Interviewer: The target is the archaeal nitrogen regulatory protein P-II: MKKIEAIIRETKFQEVKTKLTKLGIRGLTAYEVRGRGEQVGLLREGGNTDDYMSDDLVPKMKLEIVCIEEEVNKITSSIVANAYTGNSGDGKIFIYDVKDVIKISTGKNASQT

The starting minibinder is: SLRMKERRKRMKELEPILQEFGELLLKYGSLSPKQLKELIKYSDEYFKLLEEDEEDEKRRKMGLPPKHQ

In silico complex, binder last:
């Protein structure tokens, strides 16, 4: 099992969500976060070279998907294709190993089927 | 229909291409600008075909003719 976490532009969330649903990805959790990636605004004026050096956090959407290994490539490529603008701040995808998943309603893990 | 069969054949051709881009992303951590343009192009084509296929399948289940040709 893998967990995919994606941080994407809020403006791209609906498109990405719709595409993942069409791929049959049912277990999708999403929530708003605030982040400052590698993009930095600069303020410029006398003695203040951080002229728009913003330390503000901007709204982003975080997606969390737990999936089987065979789904990782199609989910990852779909997120990239549909969240892309080409500008700094498009976001990141993190992929984690998941040791086990326990379904609360049954108390069964992924190996107990 | 012949159009439905051709659409599904094209979708089957696109699936491994999209998976291959996912593999490249995991292996190298990035795509070139050319590869990104290709990924976006193929992704857009695939999802358009998928949407058309879903609409025509819903219509077929209702006894309606296909909408996309």
């Amino acid at each position: 099992m893998k967990k995919i976490e994606a941080i994407i532009r809020e403006t791209k969330f609906q498109e990405v969500k719709t595409k993942l649903t069409k791929l049959g990805i049912r277990g999708l959790t999403a929530y708003e976060v605030r982040g400052r990636g590698e993009q930095v605004g600069l303020l410029r004026e006398g003695g203040n070279t951080d002229d728009y050096m913003s330390d503000d956090l901007v709204p982003k959407m975080k997606l969390e998907i737990v999936c089987i290994e065979e789904e990782v490539n199609k989910i990852t490529s779909s997120i990239v294709a549909n969240a892309y603008t080409g500008n700094s701040g498009d976001g990141k995808i993190f992929i984690y190993d998941v040791k086990d998943v326990i379904k609360i309603s049954t108390g069964k893990n992924a190996s107990q089927t | 229909s012949l159009r439905m069969k051709e659409r599904r054949k094209r979708m089957k051709e696109l699936e491994p291409i999209l998976q291959e881009f996912g593999e490249l992303l995991l292996k190298y951590g990035s795509l070139s600008p050319k590869q990104l343009k290709e990924l976006i192009k193929y992704s857009d084509e695939y999802f358009k075909l998928l949407e058309e296929d879903e609409e025509d399948e819903k219509r077929r289940k209702m006894g309606l003719p296909p909408k996309h040709q």

Designer: All structures and binding effects here are computed predictions, not laboratory measurements.

Interviewer: The first mutant is L18T, in the binder's first helix, where L18 hydrogen-bonds through its backbone to the target's S77. What happens?

Designer: Predicted binding is reduced, so the start remains the parent, the best design so far. The backbone bond survives, but other binder residues lose contact with the target's T76, S78 and N82. Threonine, shorter and less suited to helices, may shift how the binder sits.

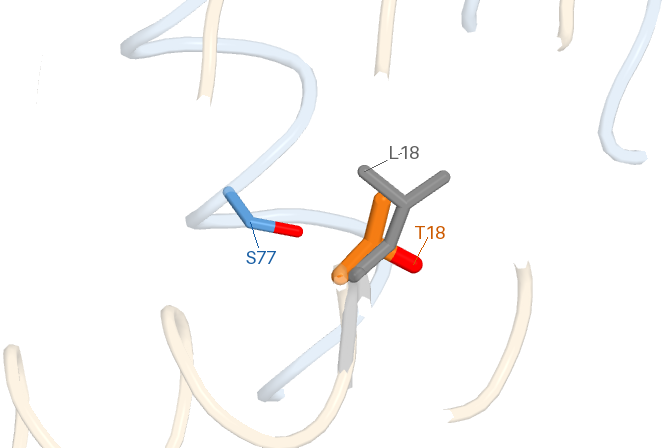
L18T beside target S77, with the old side chain gray, the new one orange and the target blue. Dashes in these pictures mark polar contacts in a single prediction; the description keeps to bonds found in a majority of the models.

Interviewer: In the second helix, F47 rests against the target's K19, K22, L23 and S78. What does F47I do?

Designer: Computed binding goes down sharply, and the binder has no reliable placement. Isoleucine probably cannot cover the leucine and the lysines' hydrocarbon stems as the broad ring does.

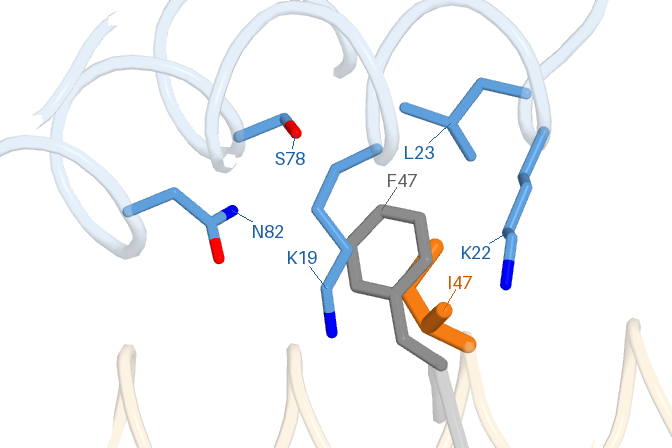
F47I with target K19, K22, L23, S78 and N82.

Interviewer: The binder's F21 only grazes the target's S77. How about F21W?

Designer: Predicted affinity is much lower, with no dependable complex. That faint contact doesn't explain it, though the larger ring may disturb the binder's own packing.

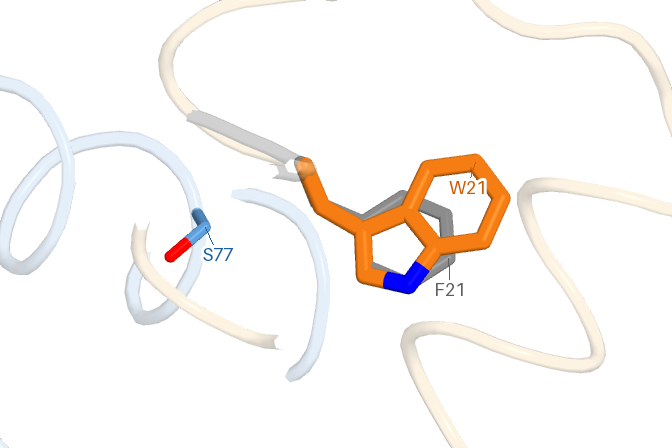
F21W beside target S77.

Interviewer: L39, in the binder's second helix, nestles against the target's S77, V80 and A81. And L39F?

Designer: It is predicted to bind more weakly. F39 keeps S77 and A81 but loses V80, while the first helix trades contacts with the target's T76, S77 and I95 for ones with N73. The extra bulk seems to displace the binder.

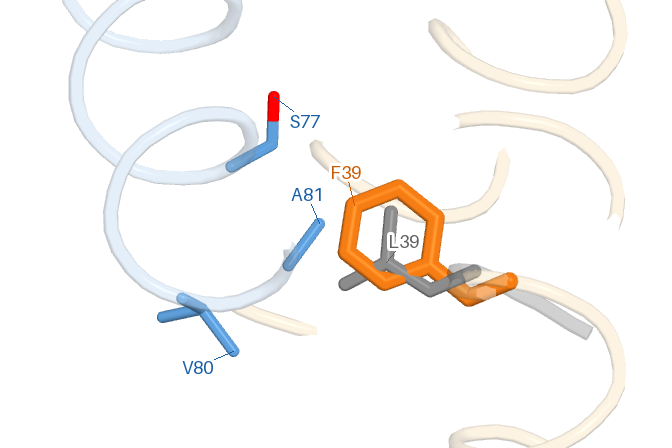
L39F with target S77, V80 and A81.

Interviewer: What if that same leucine changes through L39D, alongside E51K, where the glutamate just brushes the target's K22?

Designer: Predicted binding is greatly reduced, and no convincing arrangement emerges. Aspartate would bury a charge against a largely nonpolar patch, and lysine could repel K22. Either might be responsible.

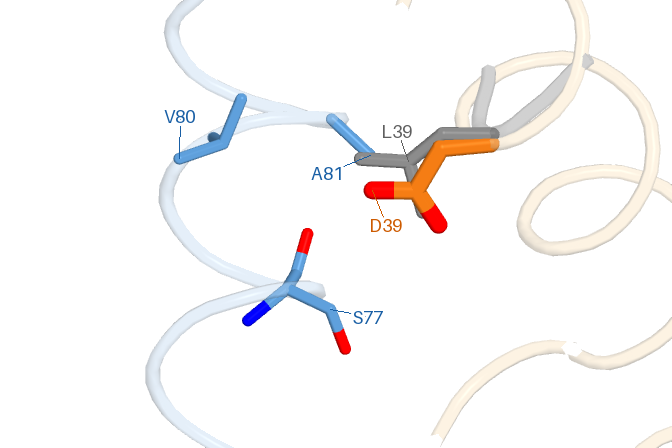
L39D, laid onto the parent's pose, with target S77, V80 and A81.

Interviewer: Next come Q19N and E51D. Q19 skims the target's E70, N73 and K74, and E51 has that light contact with K22.

Designer: Computed binding goes up, and this mutant becomes the parent. N19 settles against N73. D51 lies against K22 and forms a salt bridge with it, while the binder's E54 loses its own. The shorter side chains may fit these gaps better, but I can't credit either edit separately.

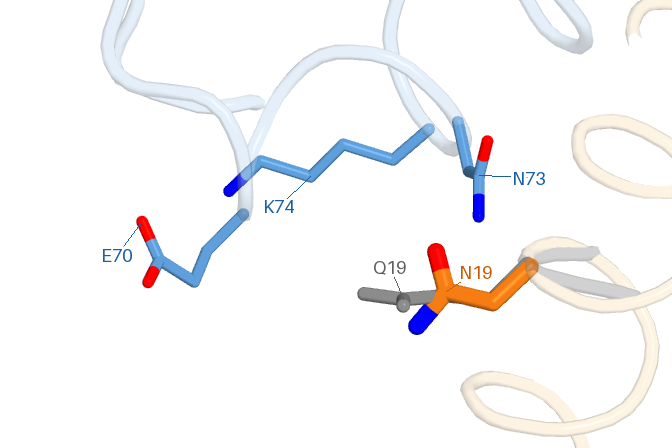
Q19N with target E70, N73 and K74.

Interviewer: How does L39I fare, at the leucine touching the target's S77, V80 and A81?

Designer: It is predicted to bind far more weakly, without a trustworthy docking position. Isoleucine matches leucine in size and greasiness but branches nearer the backbone, so shape appears to matter here.

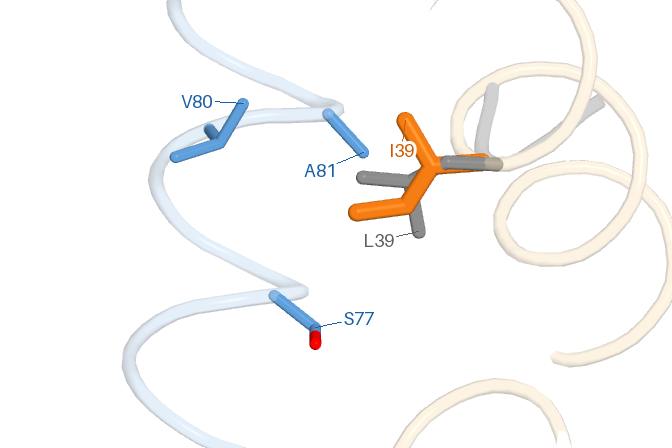
L39I with target S77, V80 and A81.

Interviewer: In the first helix, L25 meets the target's T76 and V80, and L26 meets its I95. What about L25Q with L26N?

Designer: Predicted affinity is far lower, and the complex becomes uncertain. Swapping both leucines for polar amides probably strips away hydrophobic packing, though their separate costs are unknown.

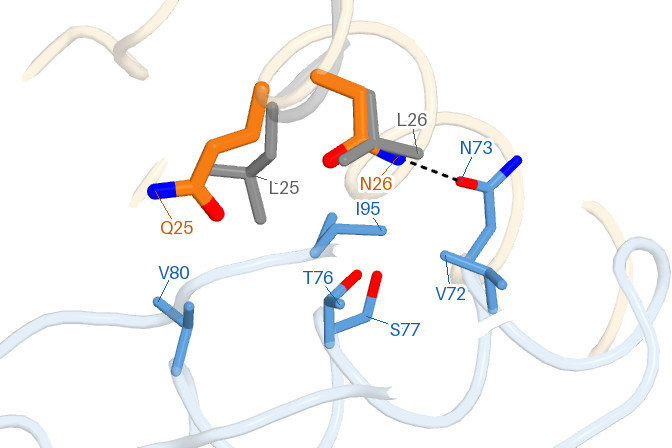
L25Q and L26N with target V72, N73, T76, S77, V80 and I95.

Interviewer: In the present parent, F47 contacts the target's K19, K22 and L23. What does F47I do in this background?

Designer: Again computed binding goes down steeply, leaving no reliable placement. N19 and D51 apparently cannot make up for the missing ring.

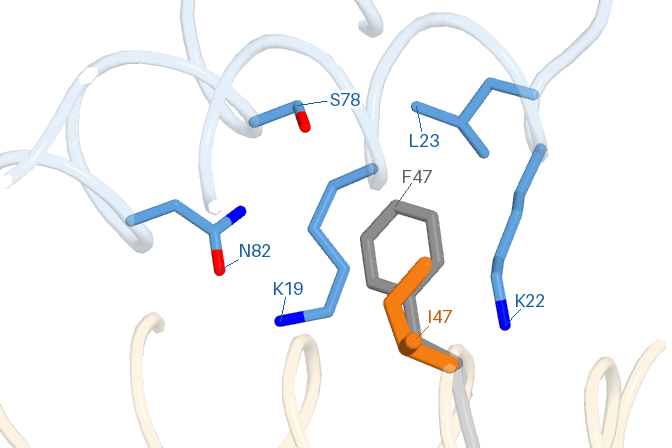
F47I among target K19, K22, L23, S78 and N82.

Interviewer: And L39Y, replacing the leucine against the target's S77, V80 and A81?

Designer: Predicted binding is severely reduced, with no credible bound arrangement. Tyrosine likely crowds the site as phenylalanine seems to, and adds a hydroxyl that is costly to bury.

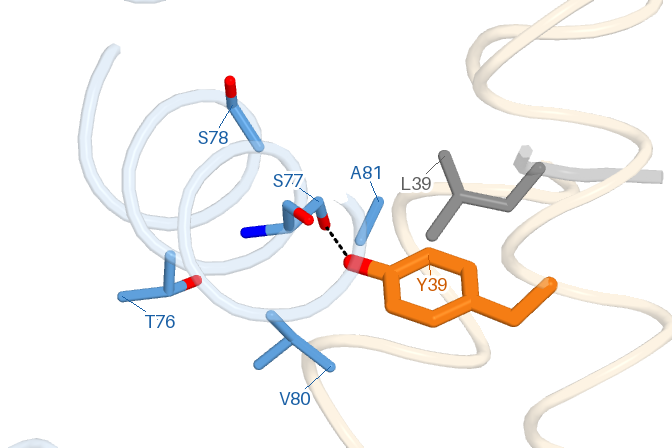
L39Y with target T76, S77, S78, V80 and A81.

Interviewer: The second helix's L36 leans on Y84, in a target loop. What comes of L36M?

Designer: Predicted affinity is higher, so M36 joins the parent. It keeps Y84 and also reaches the target's V80. Methionine's longer, flexible chain probably lets it span both nonpolar surfaces.

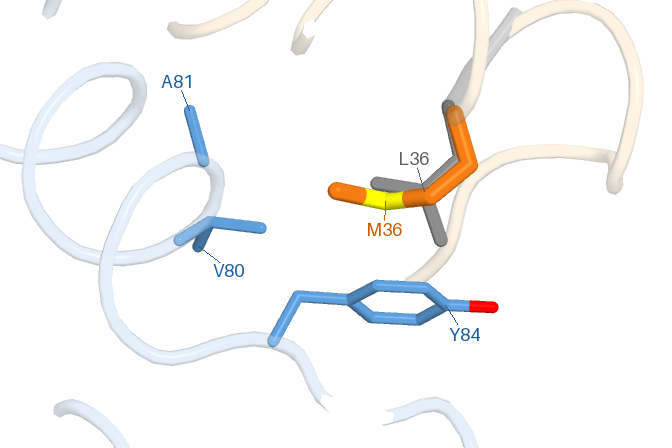
L36M with target V80, A81 and Y84.

Interviewer: L26 sits against I95, on a target strand. What about L26R?

Designer: This mutant is predicted to bind more tightly and becomes the parent. On the target, R26 retains I95 and adds packing with V72, a hydrogen bond to N73 and a salt bridge with E69. Elsewhere, binder E15 pairs with target K74, and binder L25 reaches target S77. Arginine's stem plausibly stands in for leucine while its tip finds polar partners, outweighing the like charge of the target's nearby K2.

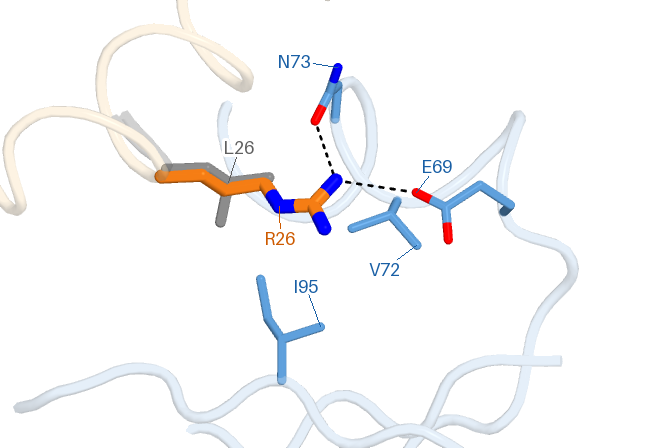
L26R with target E69, V72, N73 and I95.

Interviewer: D51 has packing and a salt bridge with the target's K22. What does D51Q do?

Designer: Predicted binding is essentially unchanged, and the parent keeps D51. Glutamine still lies against K22, and a hydrogen bond to it seems to compensate for the salt bridge.

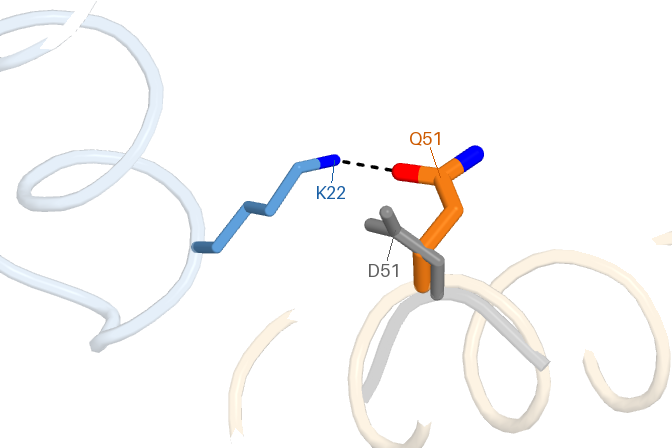
D51Q beside target K22.

Interviewer: Now N19E with M36L. N19 touches the target's N73 and hydrogen-bonds to its K74 backbone, while M36 spans its V80 and Y84.

Designer: Computed binding goes down. E19 hydrogen-bonds to N73 but loses the K74 backbone, and L36 loses V80. The binder's E15 salt bridge and some L25 packing also disappear. Undoing L36M probably contributes, given its earlier effect alone, but N19E's share is unclear.

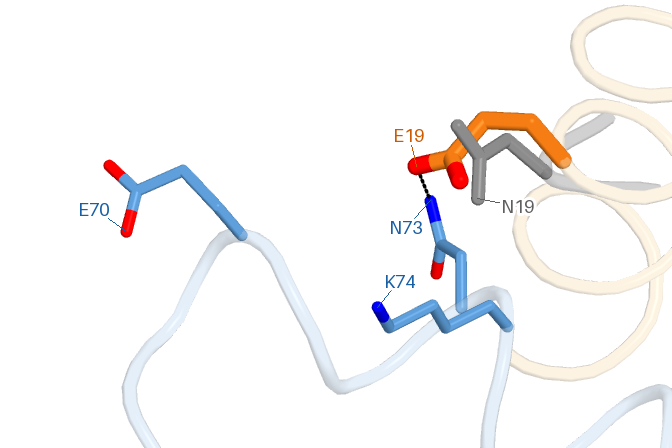
N19E with target E70, N73 and K74.

Interviewer: R26 engages the target's E69, V72, N73 and I95, close to its K2. How does R26Q compare?

Designer: Predicted affinity is lower. Glutamine holds N73 and I95 but gives up E69 and V72, and the binder's E15 and L25 lose contacts too. Arginine's reach and charge seem worth more than relief from K2.

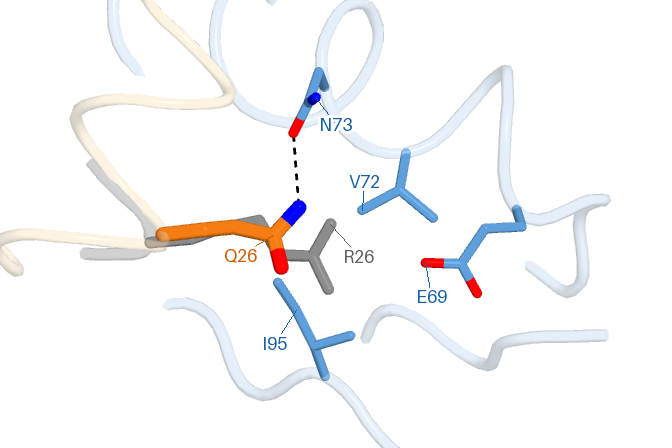
R26Q with target E69, V72, N73 and I95.

Interviewer: What about L25F with L39I? L25 covers the target's T76, S77 and V80, and L39 covers its S77, V80 and A81.

Designer: The mutant is predicted to bind much more weakly. F25 keeps only V80, and I39 only S77, suggesting a poorer fit along that helix. L39I was already very costly alone, so I can't judge L25F separately.

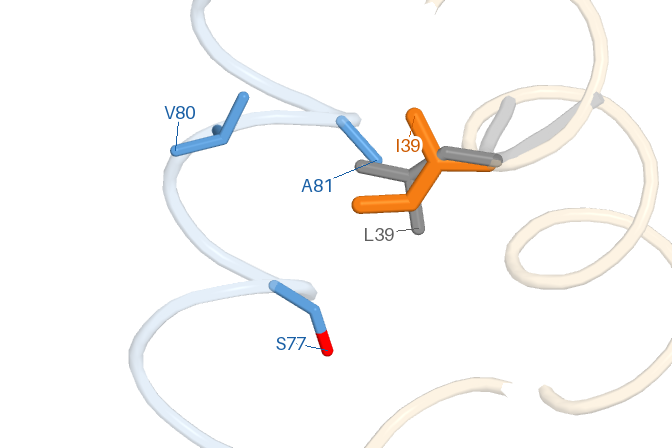
L39I against target S77, V80 and A81.

Interviewer: And L25Y, at that same T76, S77 and V80 patch, with L50R, whose leucine rests on the target's K22?

Designer: Predicted binding is strongly reduced. Y25 touches only V80, and the binder's E15 loses its salt bridge, although R50 stays against K22 and hydrogen-bonds to its backbone. A ring may fit poorly at binder position 25, but neither edit is isolated.

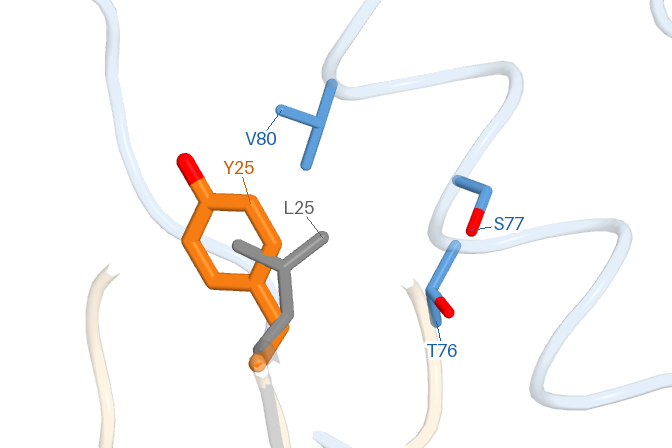
L25Y with target T76, S77 and V80.

Interviewer: What does F47K do, where the ring lies across the target's K19, K22, L23 and S78?

Designer: Computed binding goes down a long way. K47 keeps only K19. The binder's E54 regains its bridge to K22, but its E15, N19 and L25 lose contacts. As with isoleucine, losing the ring probably matters, and a positive charge among lysines may add repulsion.

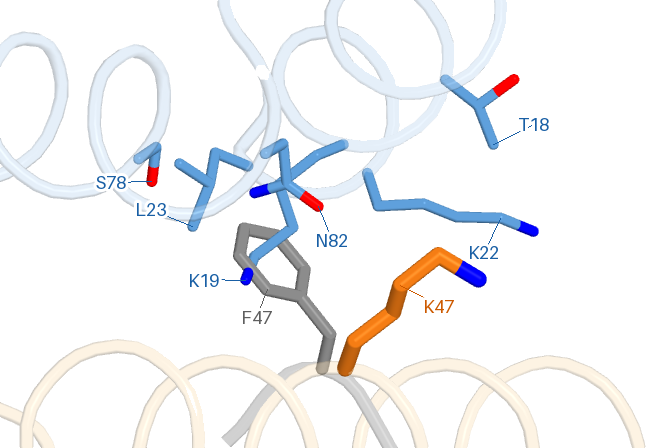
F47K with target T18, K19, K22, L23, S78 and N82.

Interviewer: Which design comes out best overall?

Designer: The parent carrying Q19N, E51D, L36M and L26R. Its predicted affinity is far higher than the start's, and its interface is modelled with confidence.

Its sequence is: SLRMKERRKRMKELEPILNEFGELLRKYGSLSPKQMKELIKYSDEYFKLLDEDEEDEKRRKMGLPPKHQ

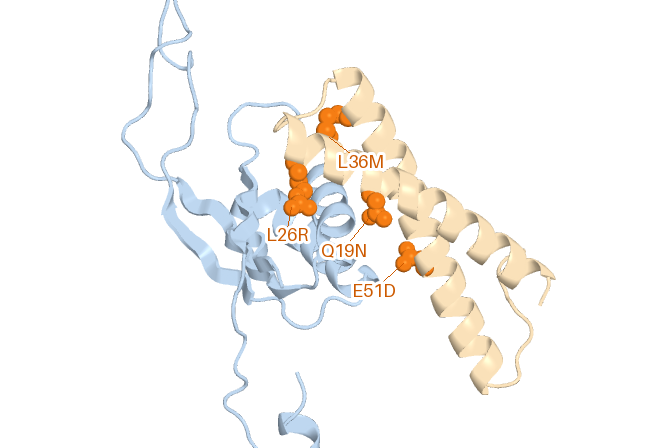
The final complex, with the target pale blue, the binder pale orange and side chains that differ from the start as orange spheres.

Interviewer: So what does this target want from a binder?

Designer: The predictions favor a closely fitted hydrophobic center. On the binder, that means phenylalanine at 47, against the target's K19, K22, L23 and S78, and leucine at 39, against its S77, V80 and A81. Flexible methionine at 36 suits the target's V80 and Y84. Leucine also looks preferable at binder position 25, though that evidence comes only from paired edits.

Around that center, they favor arginine at 26, reaching the target's E69 while covering its V72 and I95. Asparagine at 19 and aspartate at 51 are favored as a pair, meeting the target's N73 and K22 respectively, and glutamine serves about as well at 51.

On the binder, they argue against rings or branching near the backbone at 39, and probably a charge there too. They also disfavor isoleucine or lysine at 47, tryptophan at 21, threonine at 18, and polar amides at 25 and 26 together.